# Reading a nanobody interface with Vibrio TusB/DsrH

The target is the sulfur relay protein TusB/DsrH from Vibrio, or possibly one domain of it: MLHIIKSVAALDDAMALYSEQDDVLLIEDAVYAANPQHKAFSKVKAPSVFALQSDIEARGMSNRISPSIEVIGYAGFVELTAKQAKSLTWD

The binder is a nanobody (VHH) that starts from this sequence: EVQLVESGGGLVQPGRSLTLSCAASGFAVSDYRMGWYRQAPGKQRELVAAIRGEGIYYADSVKGRFTISRDNAKNSIYLQMNSLRPEDTALYYCAASYPRNSIEEYWGQGTQVTVSS

Predicted starting complex, target first:
């Protein structure tokens, strides 16, 4: 399952349903949680976590993203939706 | 054409050290996000350490004990593991992720680390 998380506030609910076969994609304001200095970073503990490059760049965060989180563009987003049969969006 | 080859695993006593190596071919390690993962029997795979550009990440369970490094001249990454504990016993994998518009991940076959008396 792909979890598309759009806000920092939605992290707790999304991660409660996470299982090891799932992928996590941080978009919009959720990308702030990809910064190791953000208090919500500790909530993103999963084997497969991605963050959308365009949302990172729009927020001036290009050099603030933990190496624990993979940075992908729109093509990678499409690949994630094709890889996972189901997706849930969390706001 | 991309290959990752891990080495340096073995059986060690608690409190000892090991260095894992991952030699890469087909790409430059400086251009990729590189990581060490581990998986113990019956457990989920976990990211232990990662490096991308100047950024470094460590899992909480290994902070202060493990050090990831990159040698661009040898096109390799390393994991220095100090103060090893029985719970560090796992199959350790090197992984590389393309940094931009792909979710492709490249994996080595793994090297076993066993920490036991």

The site runs from a target loop containing Pro67 and Ser68, through the strand from Glu70 to Ile72, to a helix bearing Gly76, Glu79 and Leu80. In the starting nanobody, Arg33 of CDR1 and Ala50, Arg52 and Tyr57 of CDR2 gather around the loop, while Ile103 of CDR3 lies against the strand and helix. Residues are numbered sequentially along each chain, without an antibody numbering scheme.

All structures and binding outcomes here come from computation, and none has been measured. Each variant is compared with its parent, the best design up to that point.

## The target's loop and neighbouring strand

What happens when the nanobody takes Tyr57Trp in CDR2 and Arg100Glu in CDR3? Predicted affinity increases, and this variant becomes the parent. Trp57 lies against the same target residues as the tyrosine, Phe41, Pro67 and Ser68, and its larger ring system may cover them better. Binder position 100 only grazes the target with either charge, while nearby Ser102 gains a hydrogen bond to the target's Glu79. Either mutation could be responsible.

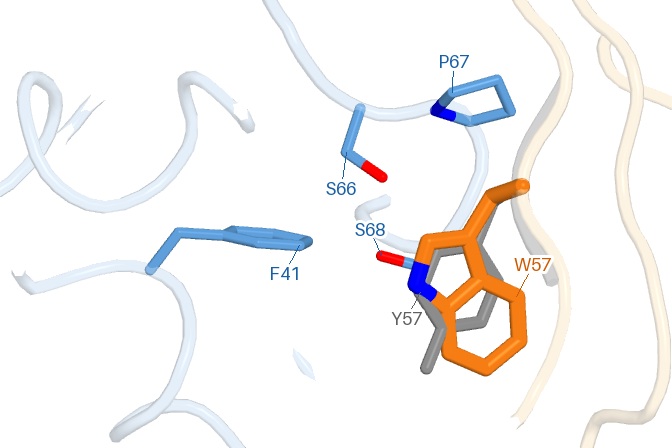
Tyr57Trp beside target Phe41, Pro67 and Ser68, with the old side chain in gray, the new one in orange and the target's residues in blue. In every panel, a dashed line is a polar contact in that particular model; the discussion ignores those that don't recur across predictions.

How does the CDR3 pair Asn101Leu and Glu105Asn fare? It ranks higher, and both mutations are carried forward. Asn101 makes a backbone-to-backbone hydrogen bond with the target's Gly76, whereas Leu101 makes one with Gly73 and also rests against Gln53, Ile72 and Gly73. Glu105Asn removes a negative charge from beside the target's Glu70. Better packing and less repulsion may both contribute, although the binder's Asp60 loses its salt bridge to target Lys45.

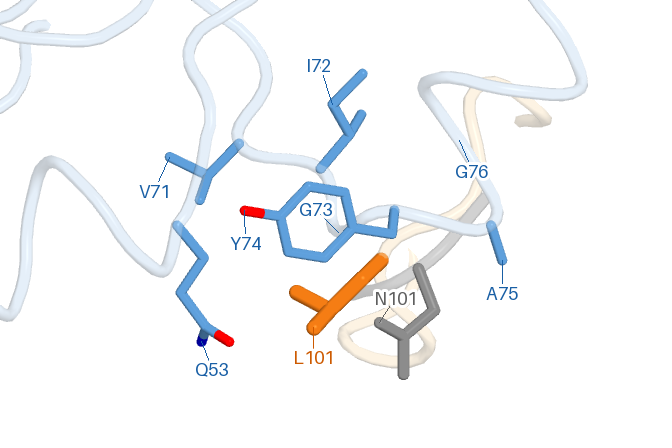
Asn101Leu with target Gln53 and the stretch from Val71 to Gly76.

What do Ala50Phe and Gly55Arg do in CDR2? Predicted binding is far weaker, so the parent stays. Both original residues are tiny: Ala50 sits against the target's Pro67, and Gly55 just brushes it. The variant cannot be placed on the target with confidence, so its contacts are unknown, but crowding around the proline is a reasonable guess.

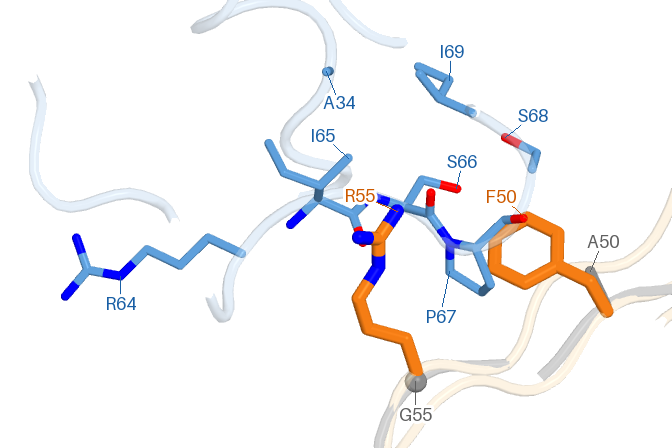
Ala50Phe and Gly55Arg laid onto the parent's pose, near the target stretch from Arg64 to Ile69.

What follows from Arg33Leu in CDR1 together with Leu101Asn? The calculation strongly disfavors the pair, and no reliable pose emerges. In the parent, Arg33 donates a hydrogen bond to the backbone of target Pro67 and leans on Glu70. A leucine side chain cannot make that bond, and asparagine at 101 gives up hydrophobic surface that meets the target's Ile72. Both losses could matter.

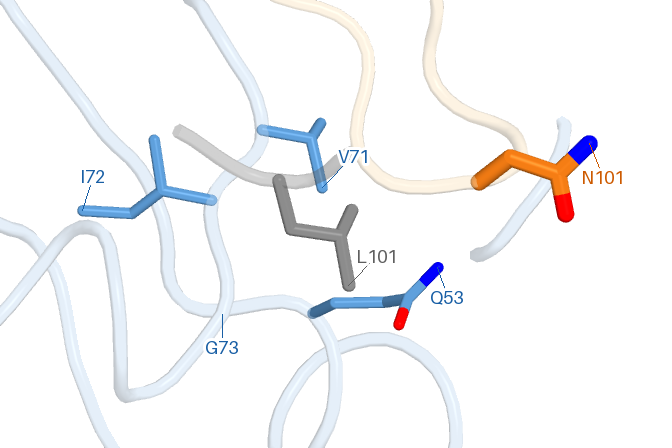
Leu101Asn laid onto the parent's pose, with target Gln53, Val71, Ile72 and Gly73.

How does Tyr98Glu, alone in CDR3, compare? It is superior by the score and becomes the new parent. Tyr98 has no lasting contact with the target, but Glu98 lies against target Val71 and hydrogen-bonds to its backbone. A carboxylate is a good acceptor for an exposed backbone NH, which probably explains the gain. A charged side chain can thus be useful without an oppositely charged partner.

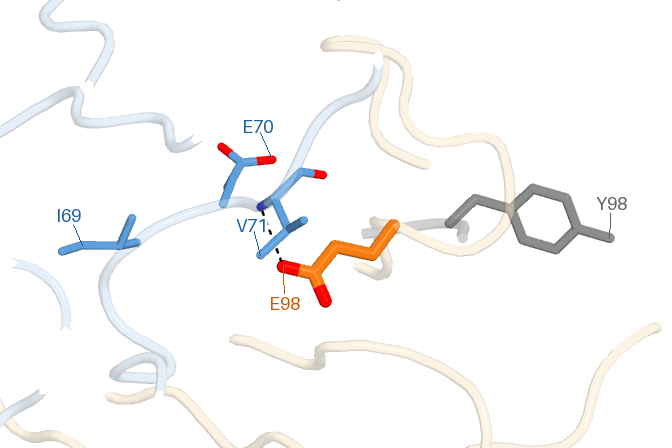
Tyr98Glu beside target Ile69, Glu70 and Val71.

What if Trp57Tyr and Glu98Tyr put tyrosine back at both positions? The variant ranks far lower and is set aside. Tyr98 loses the hold on target Val71, undoing a mutation that helps on its own. Tyr57 still touches the target's Pro67 and Ser68, as the tryptophan does, so the contacts do not reveal its share of the loss.

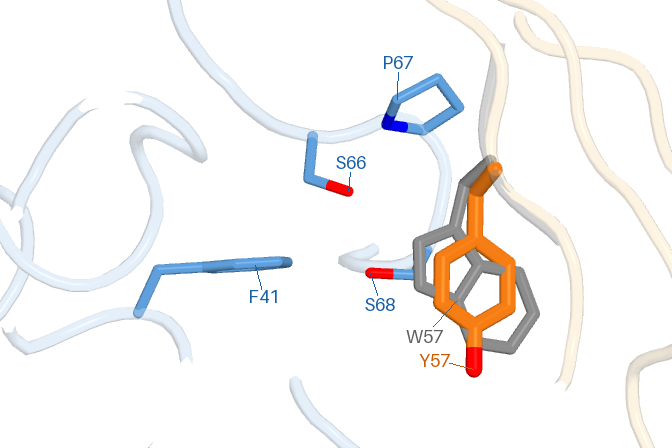
Trp57Tyr with target Phe41, Ser66, Pro67 and Ser68.

Where do Gly55Leu and Trp57Met leave the design? Predicted affinity decreases sharply, and neither is kept. Leu55 packs against the target's Arg64 and Pro67, where glycine hardly reaches the surface, and Met57 retains the contacts with Pro67 and Ser68. In CDR3, Leu101 slips off target Val71. These changes do not clearly account for so large a drop, and they show that added contact need not mean a better design.

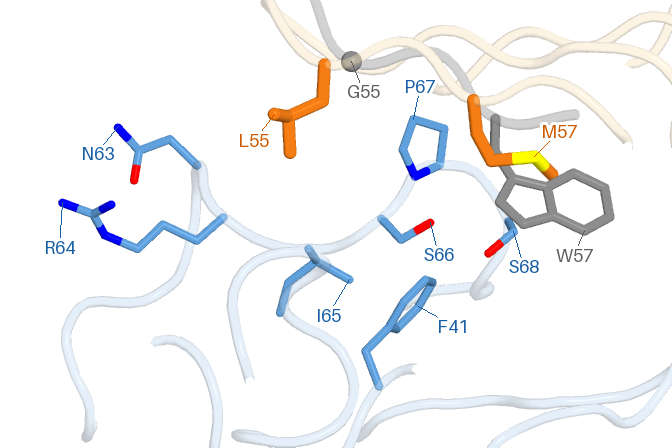
Gly55Leu and Trp57Met with target Phe41 and the stretch from Asn63 to Ser68.

## CDR3 between the strand and the helix

What is the effect of Leu101Trp with Glu104Asp? The variant is far inferior by the score. Leu101 fits against target Gln53, Val71, Ile72 and Gly73, but Trp101 only skims Ala75 and Glu79, and the backbone hydrogen bond to Gly73 disappears. Asp104 also puts a negative charge near the target's Glu79, which Glu104 scarcely meets. Poor fit and repulsion are both plausible causes.

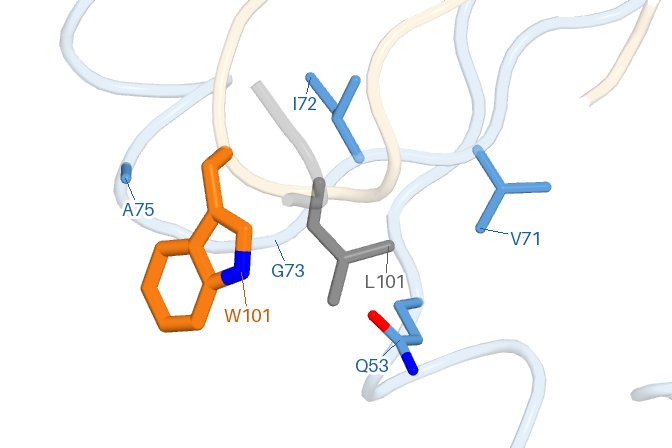
Leu101Trp among target Gln53, Val71, Ile72, Gly73 and Ala75.

And if the CDR3 mutations are Ser97Arg and Leu101His? Predicted binding is much weaker, and the parent is unchanged. Ser97 makes only slight contact with the target's Glu70, whereas Arg97 forms a salt bridge with it, as the binder's Arg33 now does too. His101, however, loses the leucine's close packing and its backbone bond to target Gly73. Whatever the salt bridges offer, it does not rescue the pair.

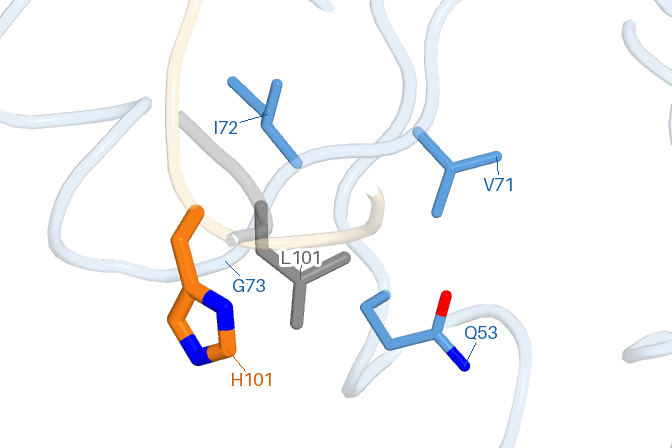
Leu101His beside target Gln53, Val71, Ile72 and Gly73.

## CDR2 around the target's Pro67

How does the nanobody respond to Arg52Leu and Trp57Tyr? It ranks far below the parent, with no dependable model of the complex. Arg52 normally rests on target Pro67 and hydrogen-bonds to the backbone of Ile65, Ser66 and Ile69. Arginine's broad guanidinium group suits a loop with exposed carbonyls, and leucine's side chain has no donors to offer. That is a likely cost, though the smaller ring at 57 may add to it.

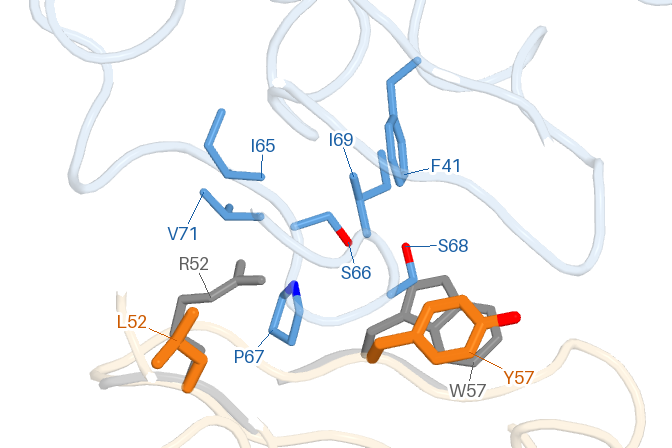
Arg52Leu and Trp57Tyr laid onto the parent's pose, with target Phe41 and the loop from Ile65 to Ile69.

What does Ala50Met do by itself? Predicted affinity decreases greatly, so alanine stays. The parent's methyl group sits directly against target Pro67, while the methionine variant yields no trustworthy pose. Methionine is hydrophobic and flexible but considerably longer, which suggests that space is the constraint here.

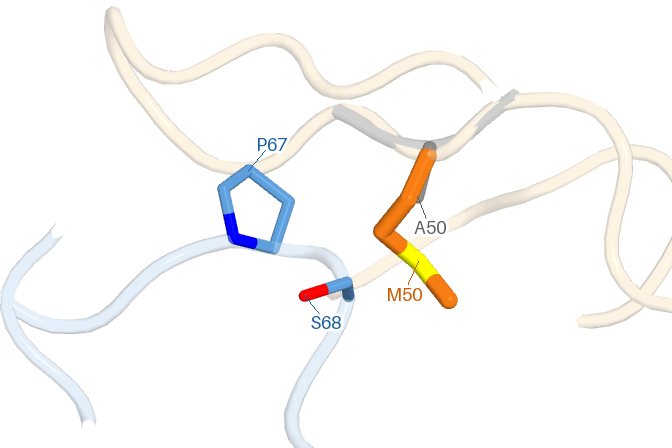
Ala50Met laid onto the parent's pose, next to target Pro67 and Ser68.

And Trp57Met by itself? This mutation is heavily disfavored by the calculation. Both side chains touch the target's Pro67 and Ser68, so the partners alone do not explain it. A broad, rigid aromatic face probably lies against proline better than a thin, mobile chain does. Since this change suffices for a large loss, its earlier pairing with Gly55Leu says little about binder position 55.

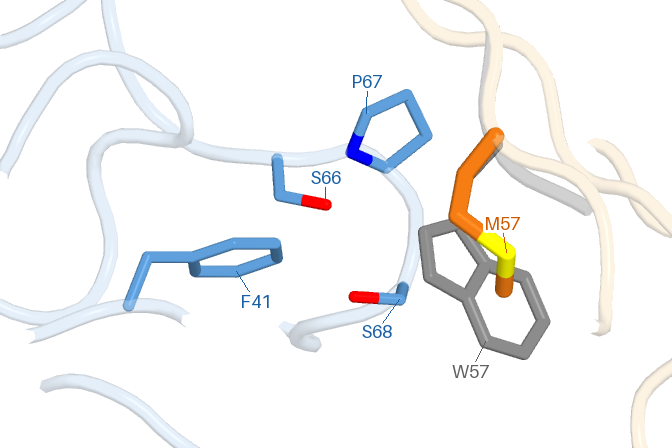
Trp57Met beside target Phe41, Ser66, Pro67 and Ser68.

## The surface from Glu70 to Glu79

What comes of pairing Ser97Arg with Leu101Val? The variant ranks much lower. Arg97 and Arg33 again form salt bridges with target Glu70, and the binder's Glu100 gains packing and a hydrogen bond with target Gln53. Val101, though, loses the leucine's contacts and merely grazes the target's Glu79. Valine may be too short for leucine's place, but a penalty from Arg97 cannot be excluded.

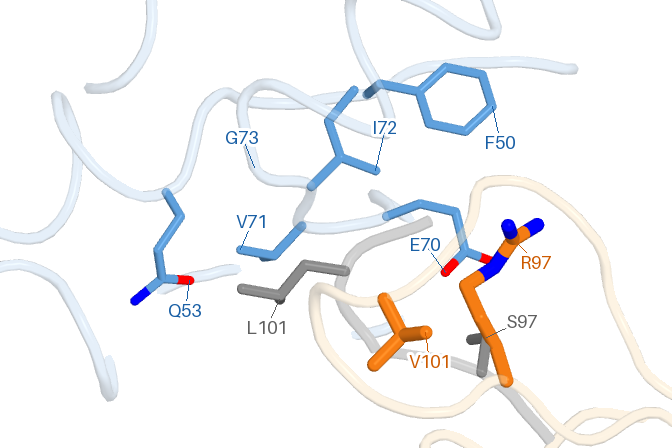
Ser97Arg and Leu101Val with target Phe50, Gln53 and the stretch from Glu70 to Gly73.

What if Ser97Arg comes with Ser102Asn instead, leaving Leu101 in the sequence? Predicted binding is again far weaker. The same salt bridges appear, and Trp57 picks up target Phe41, but Asn102 lacks the serine's hydrogen bond to target Glu79. Leu101 also comes away from the target's Gln53, Val71 and Ile72. Every Arg97 variant loses packing at position 101, so the arginine may displace CDR3, although it is never tested alone.

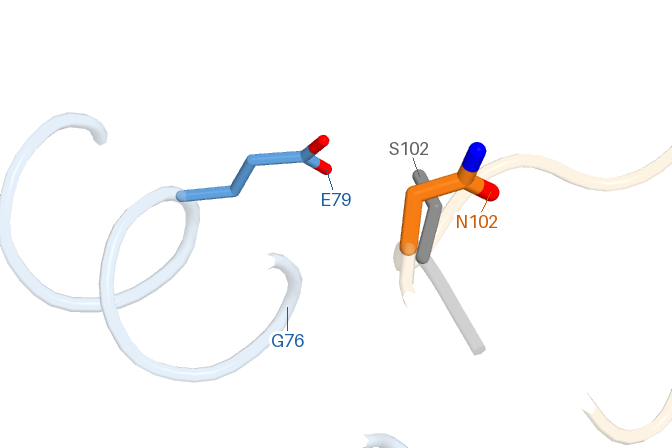
Ser102Asn near target Gly76 and Glu79.

How do Trp57Gln in CDR2 and Ser102Leu in CDR3 fare together? They are markedly inferior by the score, and the nanobody's placement becomes uncertain. Glutamine lacks the aromatic face that the parent lays on target Pro67 and Ser68, while leucine lacks a hydroxyl to offer target Glu79. Either change could account for the loss.

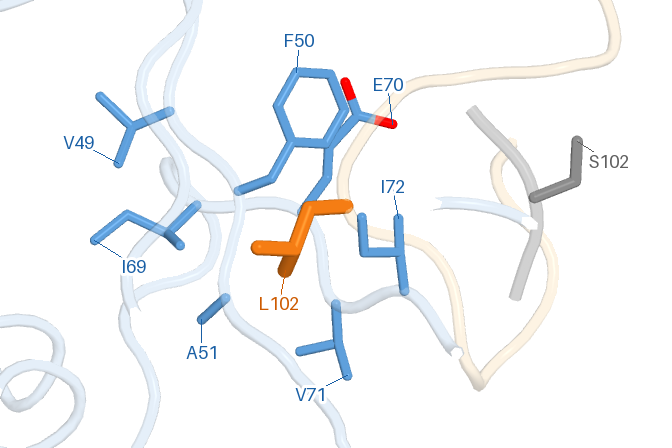
Ser102Leu laid onto the parent's pose, with target Phe50, Glu70, Val71 and Ile72.

What about Arg33Asn combined with Glu98Ile? Predicted affinity decreases steeply, and no convincing pose is found. Asparagine may be too short to reach the backbone of target Pro67 as Arg33 does, and an isoleucine side chain cannot reproduce the hydrogen bond from Glu98 to target Val71. Their separate costs remain unknown.

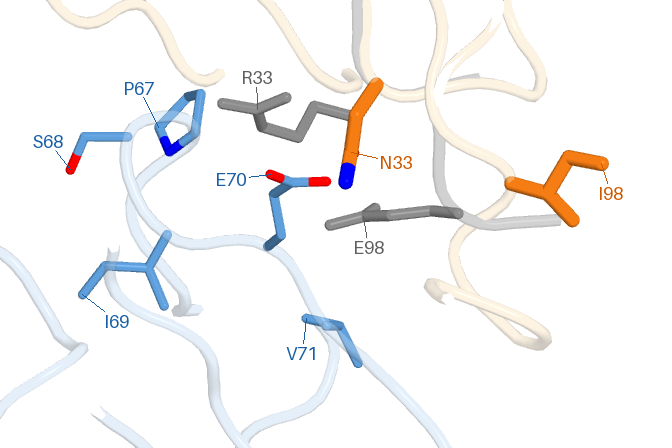
Arg33Asn and Glu98Ile laid onto the parent's pose, along the target stretch from Pro67 to Val71.

Where does a variant with Ile51Arg in CDR2 and Ile103Leu in CDR3 land? It ranks lower, by a more moderate margin, and the parent stays. Binder position 51 hardly touches target Pro67 with either side chain. Leu103 keeps the contacts with target Phe50, Glu79 and Leu80, including its backbone hydrogen bond, but loses Ile72 and Gly76. The binder's Ser102 also releases Glu79, while its Asn105 gains a hydrogen bond to target Glu70. Isoleucine's branching may fit this patch better, though Arg51 could have a cost of its own.

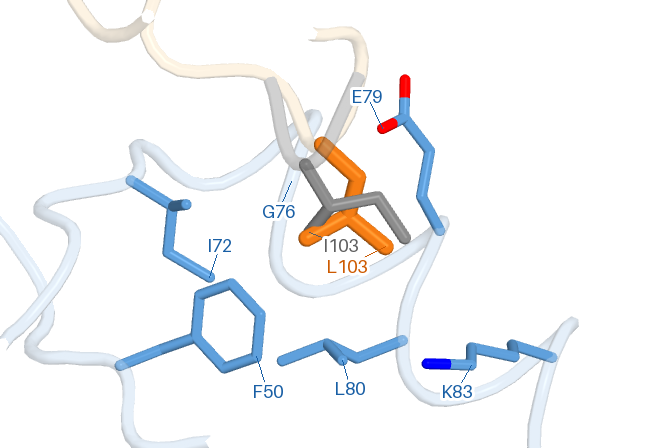
Ile103Leu among target Phe50, Ile72, Gly76, Glu79, Leu80 and Lys83.

## CDR1 and CDR2 at the target's loop

What does Arg33Lys change? The calculation strongly disfavors it, even though the charge is preserved. Lys33 lies against target Pro67 and forms a salt bridge with Glu70, and the binder's Trp57 gains contact with target Phe41. Missing are the arginine's hydrogen bond to the Pro67 backbone and its packing against Glu70. The shape and donor geometry of arginine therefore seem to matter beyond its charge.

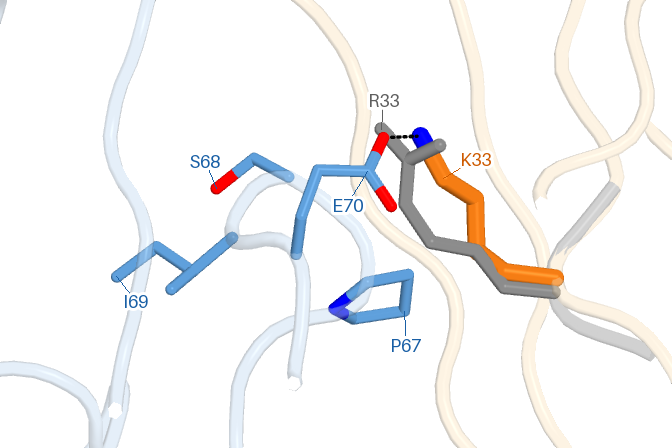
Arg33Lys beside target Pro67, Ser68, Ile69 and Glu70.

How does Ala50Trp compare with the parent? Predicted binding is far weaker, and the mutation is not kept. With tryptophan replacing the methyl group that meets target Pro67, the complex cannot be modelled confidently. The result agrees with the phenylalanine and methionine variants, pointing to a space too tight for a large side chain.

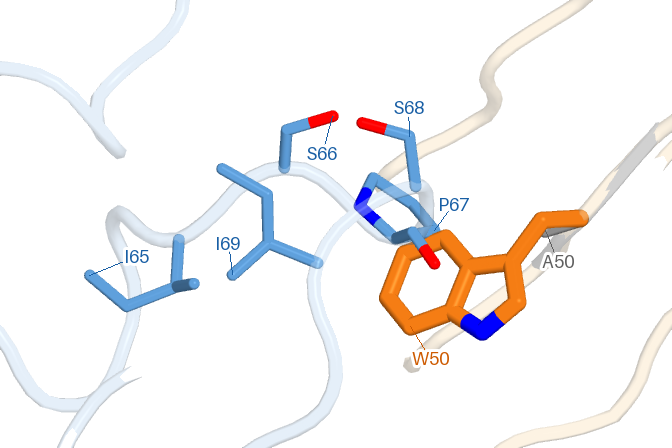
Ala50Trp laid onto the parent's pose, beside the target loop from Ile65 to Ile69.

## The whole interface

The best design is the parent established by Tyr98Glu, which also carries Tyr57Trp, Arg100Glu, Asn101Leu and Glu105Asn. It ranks far above the start, and its interface is predicted with confidence.

Its sequence is: EVQLVESGGGLVQPGRSLTLSCAASGFAVSDYRMGWYRQAPGKQRELVAAIRGEGIWYADSVKGRFTISRDNAKNSIYLQMNSLRPEDTALYYCAASEPELSIENYWGQGTQVTVSS

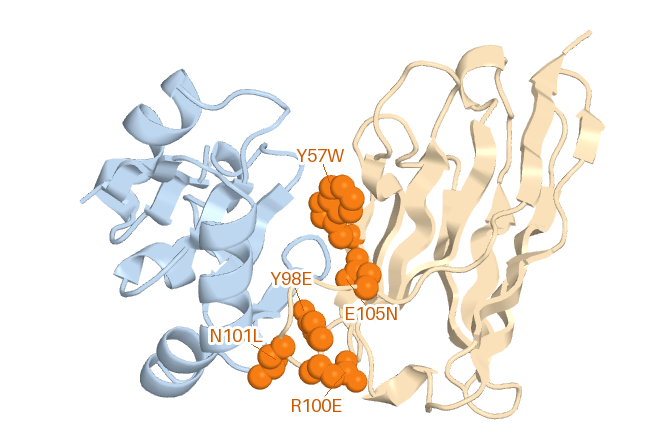
The final complex, with the target in pale blue, the binder in pale orange and the side chains that differ from the start as orange spheres.

Around the target's Pro67, the predictions favor a binder with a small alanine at 50, a broad tryptophan at 57, and arginines at 33 and 52 that hydrogen-bond to the loop's backbone. Along the strand, they favor an acceptor, Glu98, for the backbone of target Val71. Single mutations support the choices at 33, 50, 57 and 98, while the case for Arg52 rests on its contacts and a paired change.

Toward the helix, where the evidence comes from pairs, the favored binder has Leu101 and Ile103 fitted around target Ile72, a small hydroxyl-bearing Ser102 for target Glu79, and a neutral residue at 105 beside target Glu70. The predictions argue against bulk at 50, lysine at 33 and methionine at 57, and less directly against arginine at 97 or a differently shaped side chain at 101. Extra salt bridges to Glu70 repeatedly appear in variants that rank lower, so the calculations favor preserving close packing and hydrogen bonds to the target's backbone over adding charge pairs.